The target is a glutathione S-transferase domain-containing protein from Alphaproteobacteria.

Target sequence: MIYRVLGSDEWAEALATGHYAGAPHDIADGFIHFSTIDTLAETLALHYPKRGGLRLLHVPVAAVDDKLKWEPARGGTLFPHLYDQLSVEHVARVDDLKLDDNEVHILPEDLRPDHMRRG

Starting minibinder: MSLSRFSPAARRLLRFRREVYRGMKAKGFSPKEFLKVFDIFQKYSEEEFRRHPEMRALLAYLA

Modelled complex:
Amino acid sequence: MIYRVLGSDEWAEALATGHYAGAPHDIADGFIHFSTIDTLAETLALHYPKRGGLRLLHVPVAAVDDKLKWEPARGGTLFPHLYDQLSVEHVARVDDLKLDDNEVHILPEDLRPDHMRRG
Amino acid sequence: MSLSRFSPAARRLLRFRREVYRGMKAKGFSPKEFLKVFDIFQKYSEEEFRRHPEMRALLAYLA
Repeated sequence: MIYRVLGSDEWAEALATGHYAGAPHDIADGFIHFSTIDTLAETLALHYPKRGGLRLLHVPVAAVDDKLKWEPARGGTLFPHLYDQLSVEHVARVDDLKLDDNEVHILPEDLRPDHMRRG
Repeated sequence: MSLSRFSPAARRLLRFRREVYRGMKAKGFSPKEFLKVFDIFQKYSEEEFRRHPEMRALLAYLA
């Protein structure tokens, strides 16, 4: 499973057209950036600090694997890059990402990093 | 792995949802209205969706 954060308005547009083309930086790079379960919390902290109105897309790797490449990015870690538009039909689940009292995004319990789940 | 695989029931539900969204786009619905319908689709079974008063009115309007 790979994960994409986007604005609610971006998701509404994707529903209306059937596809998500990415944000401006994805379009400039030529692929849609995704996160893994291990990088998602960092993605939210670095790129979406204190941002409301976010949705989290869950995409099975099998749905997009023929256009998916795992490439080095931040810190030399391999990140999933989709060299295509994302069909809304390939999105298995969407969560509404809310902020806690400290303005940190609340991940679903099943997506929290292992060190946070071993409480 | 190059093949996308959904169950037959999941594919039928996705077709129904796509037809609803296509109708909404053709009728000029706002992004806010798309999100409301999507949220109801995620929270409710197809049967519950079809019984929802606002969604029944929507389906009649789109037909």

All structures and binding changes described here are computed predictions, not measurements.

## Candidate 1: M1W and F38V

Together, M1W and F38V are predicted to weaken binding, so the starting design remains the incumbent. Binder M1 only grazes target A62, D65 and D66, whereas F38, in the binder's second helix, rests against the hydrophobic target residues W11, L15 and V94. The variant cannot be placed reliably on the target. Valine may be too short for that patch, but the two mutations are not separated.

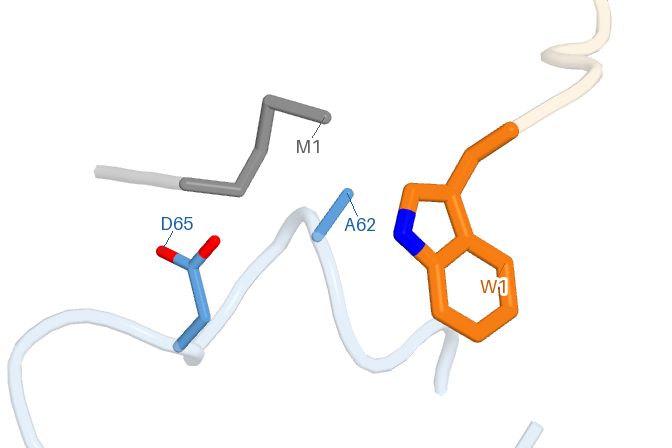
M1W near target A62 and D65, with the variant laid onto the earlier pose, the old side chain gray, the new one orange and target residues blue. These views use one predicted model apiece and draw its polar contacts as dashes; the text counts only contacts that most of the models share.

## Candidate 2: R5Y and S30P

If R5Y and S30P are introduced, the predicted result is a large improvement, and both are carried forward. In the binder's N-terminal loop, R5 has no stable contact, while Y5 lies against target P60. Loop position 30 makes no lasting contact as either residue, but its neighbour P31 now meets target A12 and E13, and binder F6 reaches target A92. Tyrosine may add nonpolar packing and proline may steady the start of helix 2, though neither can be credited alone.

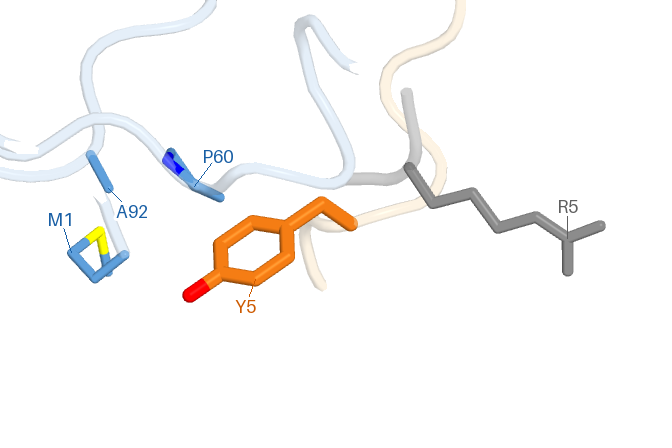
R5Y with target M1, P60 and A92.

## Candidate 3: P31S

The P31S variant's predicted binding falls far below the incumbent's. At the start of binder helix 2, P31 sits against A12, E13 and A16 on a target helix, residues that serine only brushes. The proline ring probably supplies both a nonpolar surface and a backbone rigidity that the small, polar serine lacks.

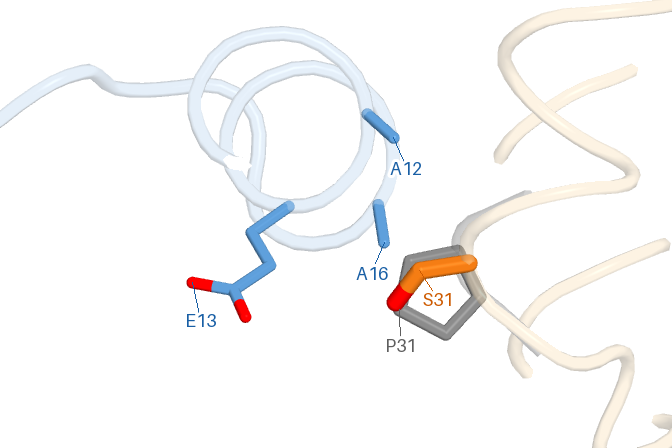
P31S with target A12, E13 and A16.

## Candidate 4: F38W

F38W is predicted to weaken binding sharply. Tryptophan meets the same target residues as phenylalanine, W11, L15 and V94, and binder L35 gains target W11. However, binder F6 loses target A92, and binder P31 loses target E13 and A16. The larger ring appears to fit only by shifting the binder at the expense of other contacts.

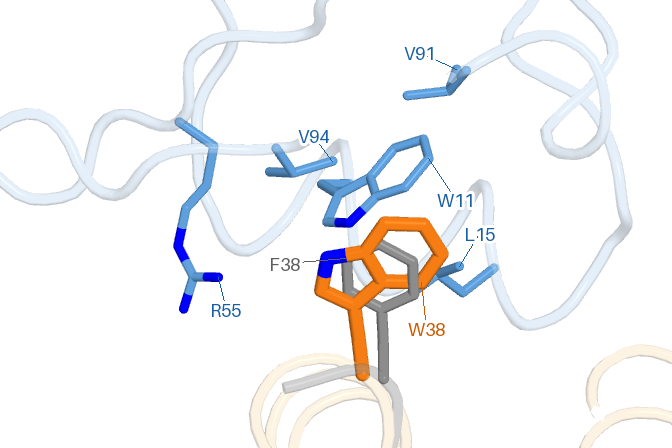
F38W with target W11, L15, R55, V91 and V94.

## Candidate 5: Y5V

With Y5V, the computed verdict is improved binding, and this variant becomes the incumbent. The binder's tyrosine lies on target P60, whereas valine settles against target A62 and A63. A compact, branched side chain plausibly suits these alanine methyl groups better than a long aromatic one does.

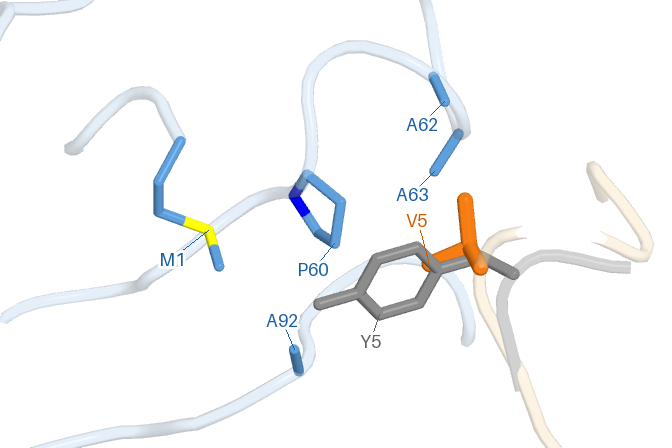
Y5V with target M1, P60, A62, A63 and A92.

## Candidate 6: M1H and P31N

The variant carrying M1H and P31N underperforms the incumbent in modelled binding. Binder position 1 merely trades a glancing contact with target E89 for one with H90. Binder N31 keeps target A12 but gives up E13 and A16, and binder L35 loses target R55. The resemblance to P31S suggests that a polar replacement for proline is costly, although M1H may contribute.

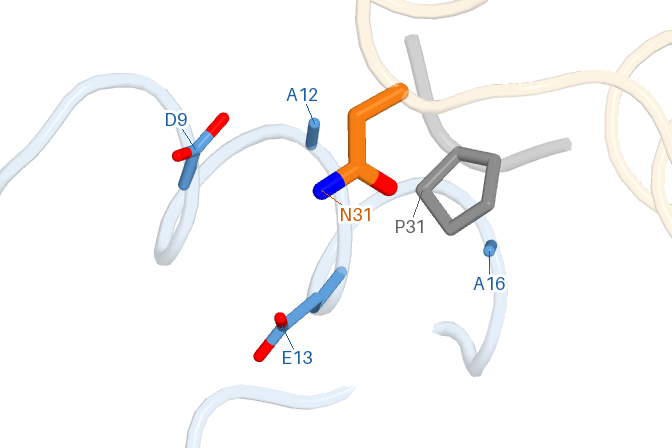
P31N with target D9, A12, E13 and A16.

## Candidate 7: S4R and Y21F

S4R and Y21F together improve predicted binding, and both pass into the incumbent. Binder loop position 4 has no stable contact before or after. In helix 1, F21 leans on target L15 just as tyrosine does, and binder L35 now reaches L15 too. Removing a hydroxyl may suit this nonpolar neighbourhood, but an indirect effect of S4R cannot be excluded.

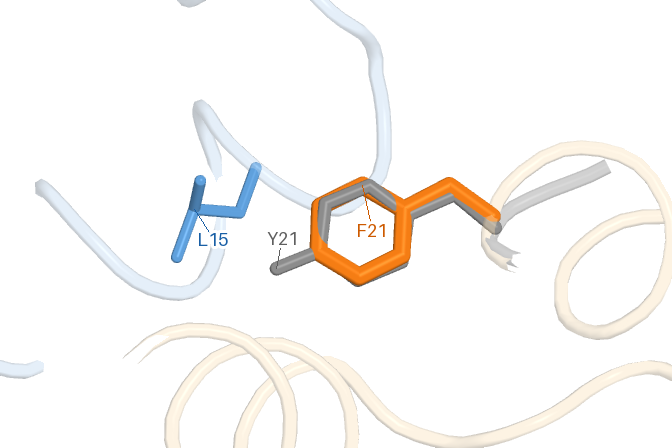
Y21F with target L15.

## Candidate 8: S2M and F38V

If S2M and F38V are introduced, binding is expected to suffer severely. In the incumbent, binder S2 touches target A63 and H90 and hydrogen-bonds to the latter, while F38 covers target W11, L15 and V94. No dependable bound arrangement emerges for the variant. Methionine lacks serine's hydroxyl and valine lacks phenylalanine's reach, so either or both could be responsible.

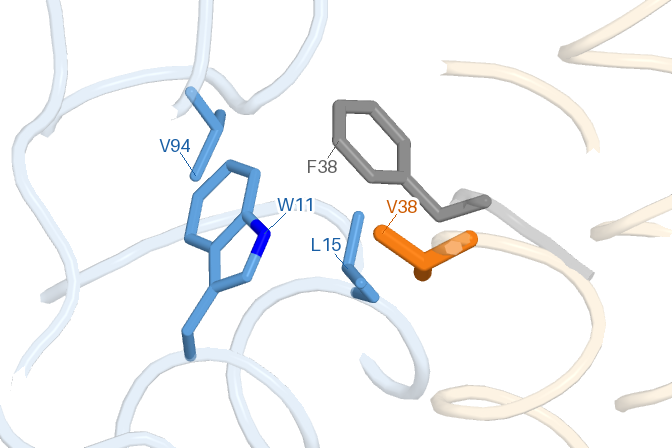
F38V with target W11, L15 and V94, the variant laid onto the earlier pose.

## Candidate 9: L3R

The L3R variant's predicted binding parallels the incumbent's, and the mutation is not kept. Binder L3 rests on target E89, while arginine finds no steady partner. Binder S2, F6 and L14 also lose their packing against target H90, P60 and E89, respectively. These particular contacts therefore seem to contribute little.

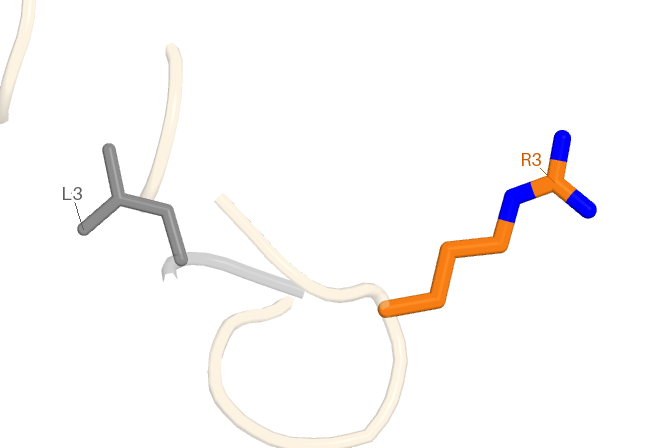
L3R, with the old binder laid onto the new pose and no target residue near enough to draw.

## Candidate 10: F34A and V37I

F34A with V37I greatly weakens predicted binding, and the variant's position on the target is uncertain. Both sites lie in binder helix 2, where F34 covers target L15 and A16 and V37 has no lasting contact. Stripping an aromatic ring from the hydrophobic interface is the likelier cause, though the pairing leaves this unproven.

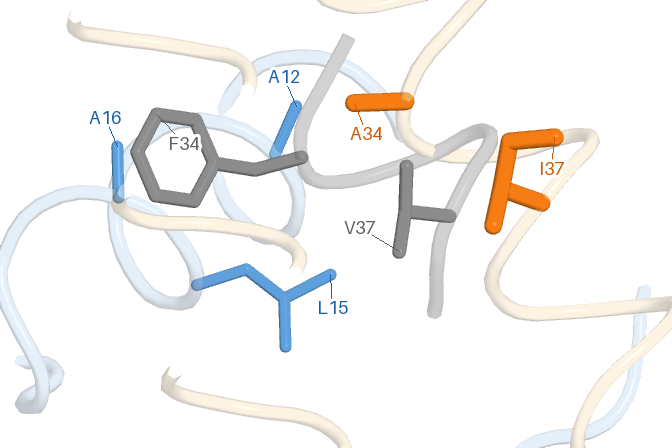
F34A and V37I with target A12, L15 and A16.

## Candidate 11: Q42R

With Q42R, the predicted verdict is essentially no change, so glutamine stays in binder helix 2. Arginine preserves both the packing against target V94 and the hydrogen bond to its backbone. It adds a salt bridge with target D96 but brings positive charge close to target R55, while binder F6 loses target P60 and binder L35 loses target L15. The gain and the costs may roughly cancel.

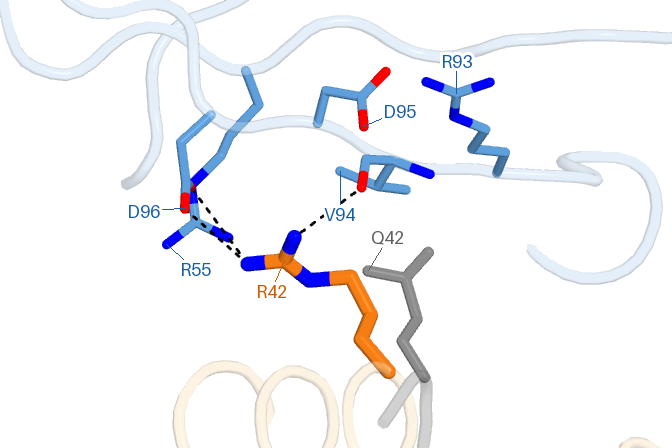
Q42R with target R55, R93, V94, D95 and D96.

## Candidate 12: R18M and L35S

The variant with R18M and L35S trails the incumbent by a wide margin in computed binding. In binder helix 1, methionine still touches target E89 but cannot form arginine's salt bridge. In helix 2, L35 spans target S8, A12, L15 and R55, whereas serine packs only against A12 and hydrogen-bonds to R55. Packing of binder S2 on target H90 and binder V5 on target P60 also disappears. The new hydrogen bond apparently cannot offset the lost charge pair and nonpolar surface, whose separate costs are unknown.

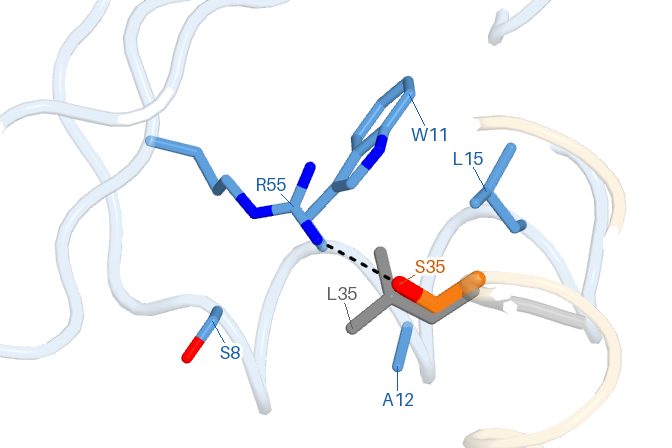
L35S with target S8, W11, A12, L15 and R55.

## Candidate 13: F21V

F21V is predicted to weaken binding greatly. Unlike phenylalanine, valine does not hold contact with target L15. Binder R18 gains packing on target E89 and binder L35 on target W11, but binder V5 comes away from target P60, A62 and A63. The ring's reach from helix 1 probably helps set the orientation of the whole binder.

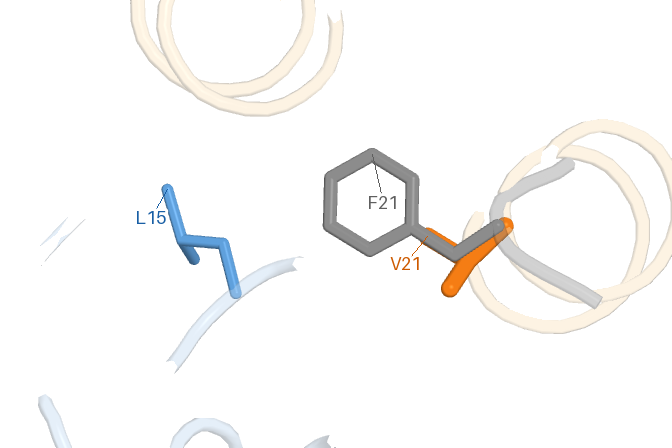
F21V with target L15.

## Candidate 14: D39E

If D39E is introduced, binding is expected to stay about the same, and the incumbent keeps aspartate. Either acid in binder helix 2 forms a salt bridge with target R55, although with glutamate binder L35 no longer touches that arginine. The charge pair seems to tolerate an extra methylene group.

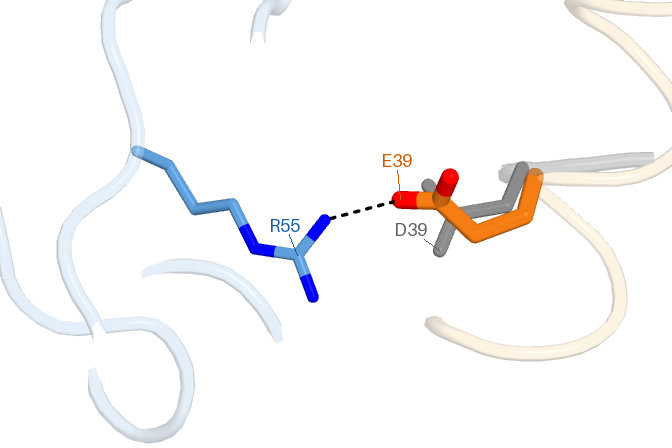
D39E with target R55.

## Candidate 15: K43A and A57E

The variant with K43A and A57E roughly matches the incumbent's predicted binding, and neither mutation is retained. Binder positions 43, in helix 2, and 57, in helix 4, have no persistent target contact in either form, which is consistent with their tolerating these charge changes.

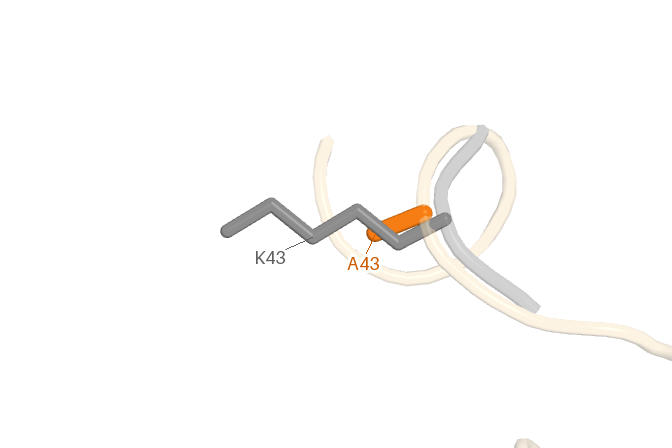
K43A, with no target residue near enough to draw.

## Candidate 16: F38M

F38M weakens modelled binding. Methionine keeps target L15 but loses W11 and V94, and binder L35 shifts from target L15 to W11. Hydrophobicity alone appears insufficient here, since the slender, flexible side chain does not span the patch as the flat phenyl ring does.

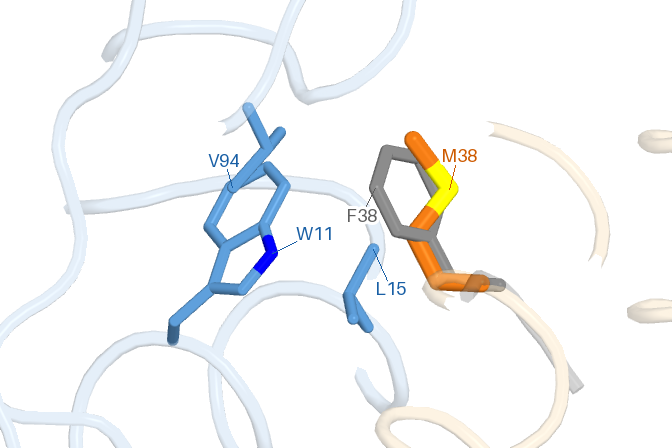
F38M with target W11, L15 and V94.

## Candidate 17: L3R and F38D

With L3R and F38D, the predicted verdict is severe impairment. Binder R3 again lacks a partner. D38 hydrogen-bonds to target W11 and touches L15, but loses V94. Binder L35 moves from target L15 to W11, and binder S2 and L14 lose packing on target H90 and E89. Because L3R alone is about neutral, F38D is the probable cause, presumably because one hydrogen bond cannot repay the cost of placing a charge in a nonpolar patch.

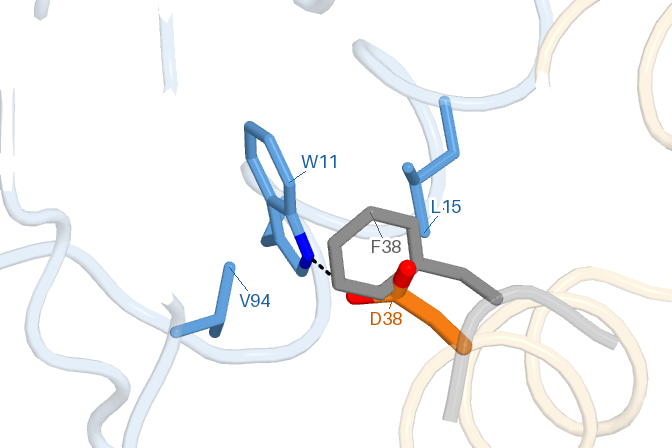
F38D with target W11, L15 and V94.

## Candidate 18: Q42V

The Q42V variant underperforms the incumbent in predicted binding. Binder Q42 lies against target V94 and hydrogen-bonds to its backbone, whereas valine only skims that residue. Binder L35 also loses target L15 and R55. Since arginine is tolerated here, the position seems to need a long side chain that can donate a hydrogen bond.

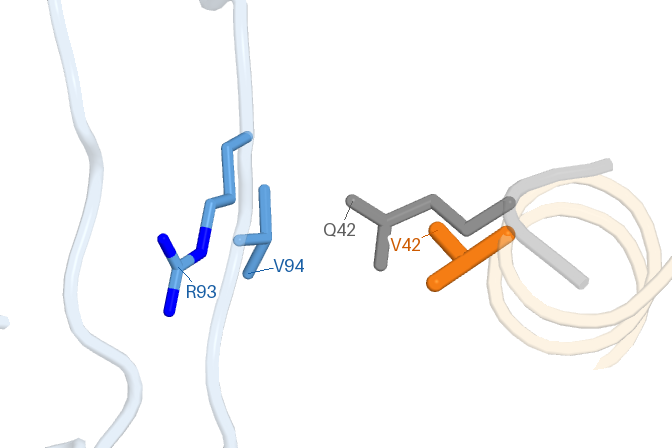
Q42V with target R93 and V94.

## The final design

The best design overall is candidate 7, which differs from the start by S4R, R5V, Y21F and S30P. It is predicted to bind far better than the start, with a confidently modelled interface.

Final sequence: MSLRVFSPAARRLLRFRREVFRGMKAKGFPPKEFLKVFDIFQKYSEEEFRRHPEMRALLAYLA

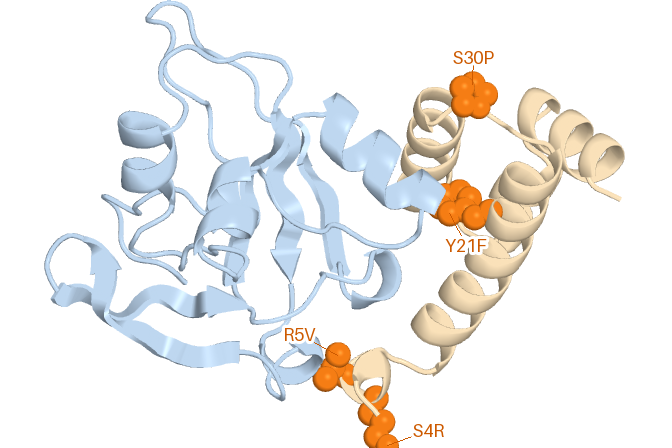
The final complex, with the target pale blue, the binder pale orange and side chains that differ from the start as orange spheres.

## What the target wants from a binder

The predictions favor well-fitted nonpolar cover over target W11, A12, L15, A16 and V94. Binder position 38 does best with phenylalanine, ahead of bulkier tryptophan, flexible methionine and charged aspartate, and both candidates with valine there fare worse. Position 21 prefers an aromatic ring to valine, and position 31 prefers proline to a small polar residue. F34 and L35 also appear worth keeping, although that evidence comes from paired mutations.

Around this core, the predictions favor a compact hydrophobic residue at binder position 5, facing target P60, A62 and A63, and a long hydrogen-bond donor at 42 for the target V94 backbone. The best design also pairs binder R18 with target E89 and binder D39 with target R55, where glutamate serves about as well. Changes at binder positions 3, 43 and 57 make little predicted difference. The main things to avoid are shrinking the core side chains, enlarging position 38, and exchanging nonpolar packing for an isolated hydrogen bond.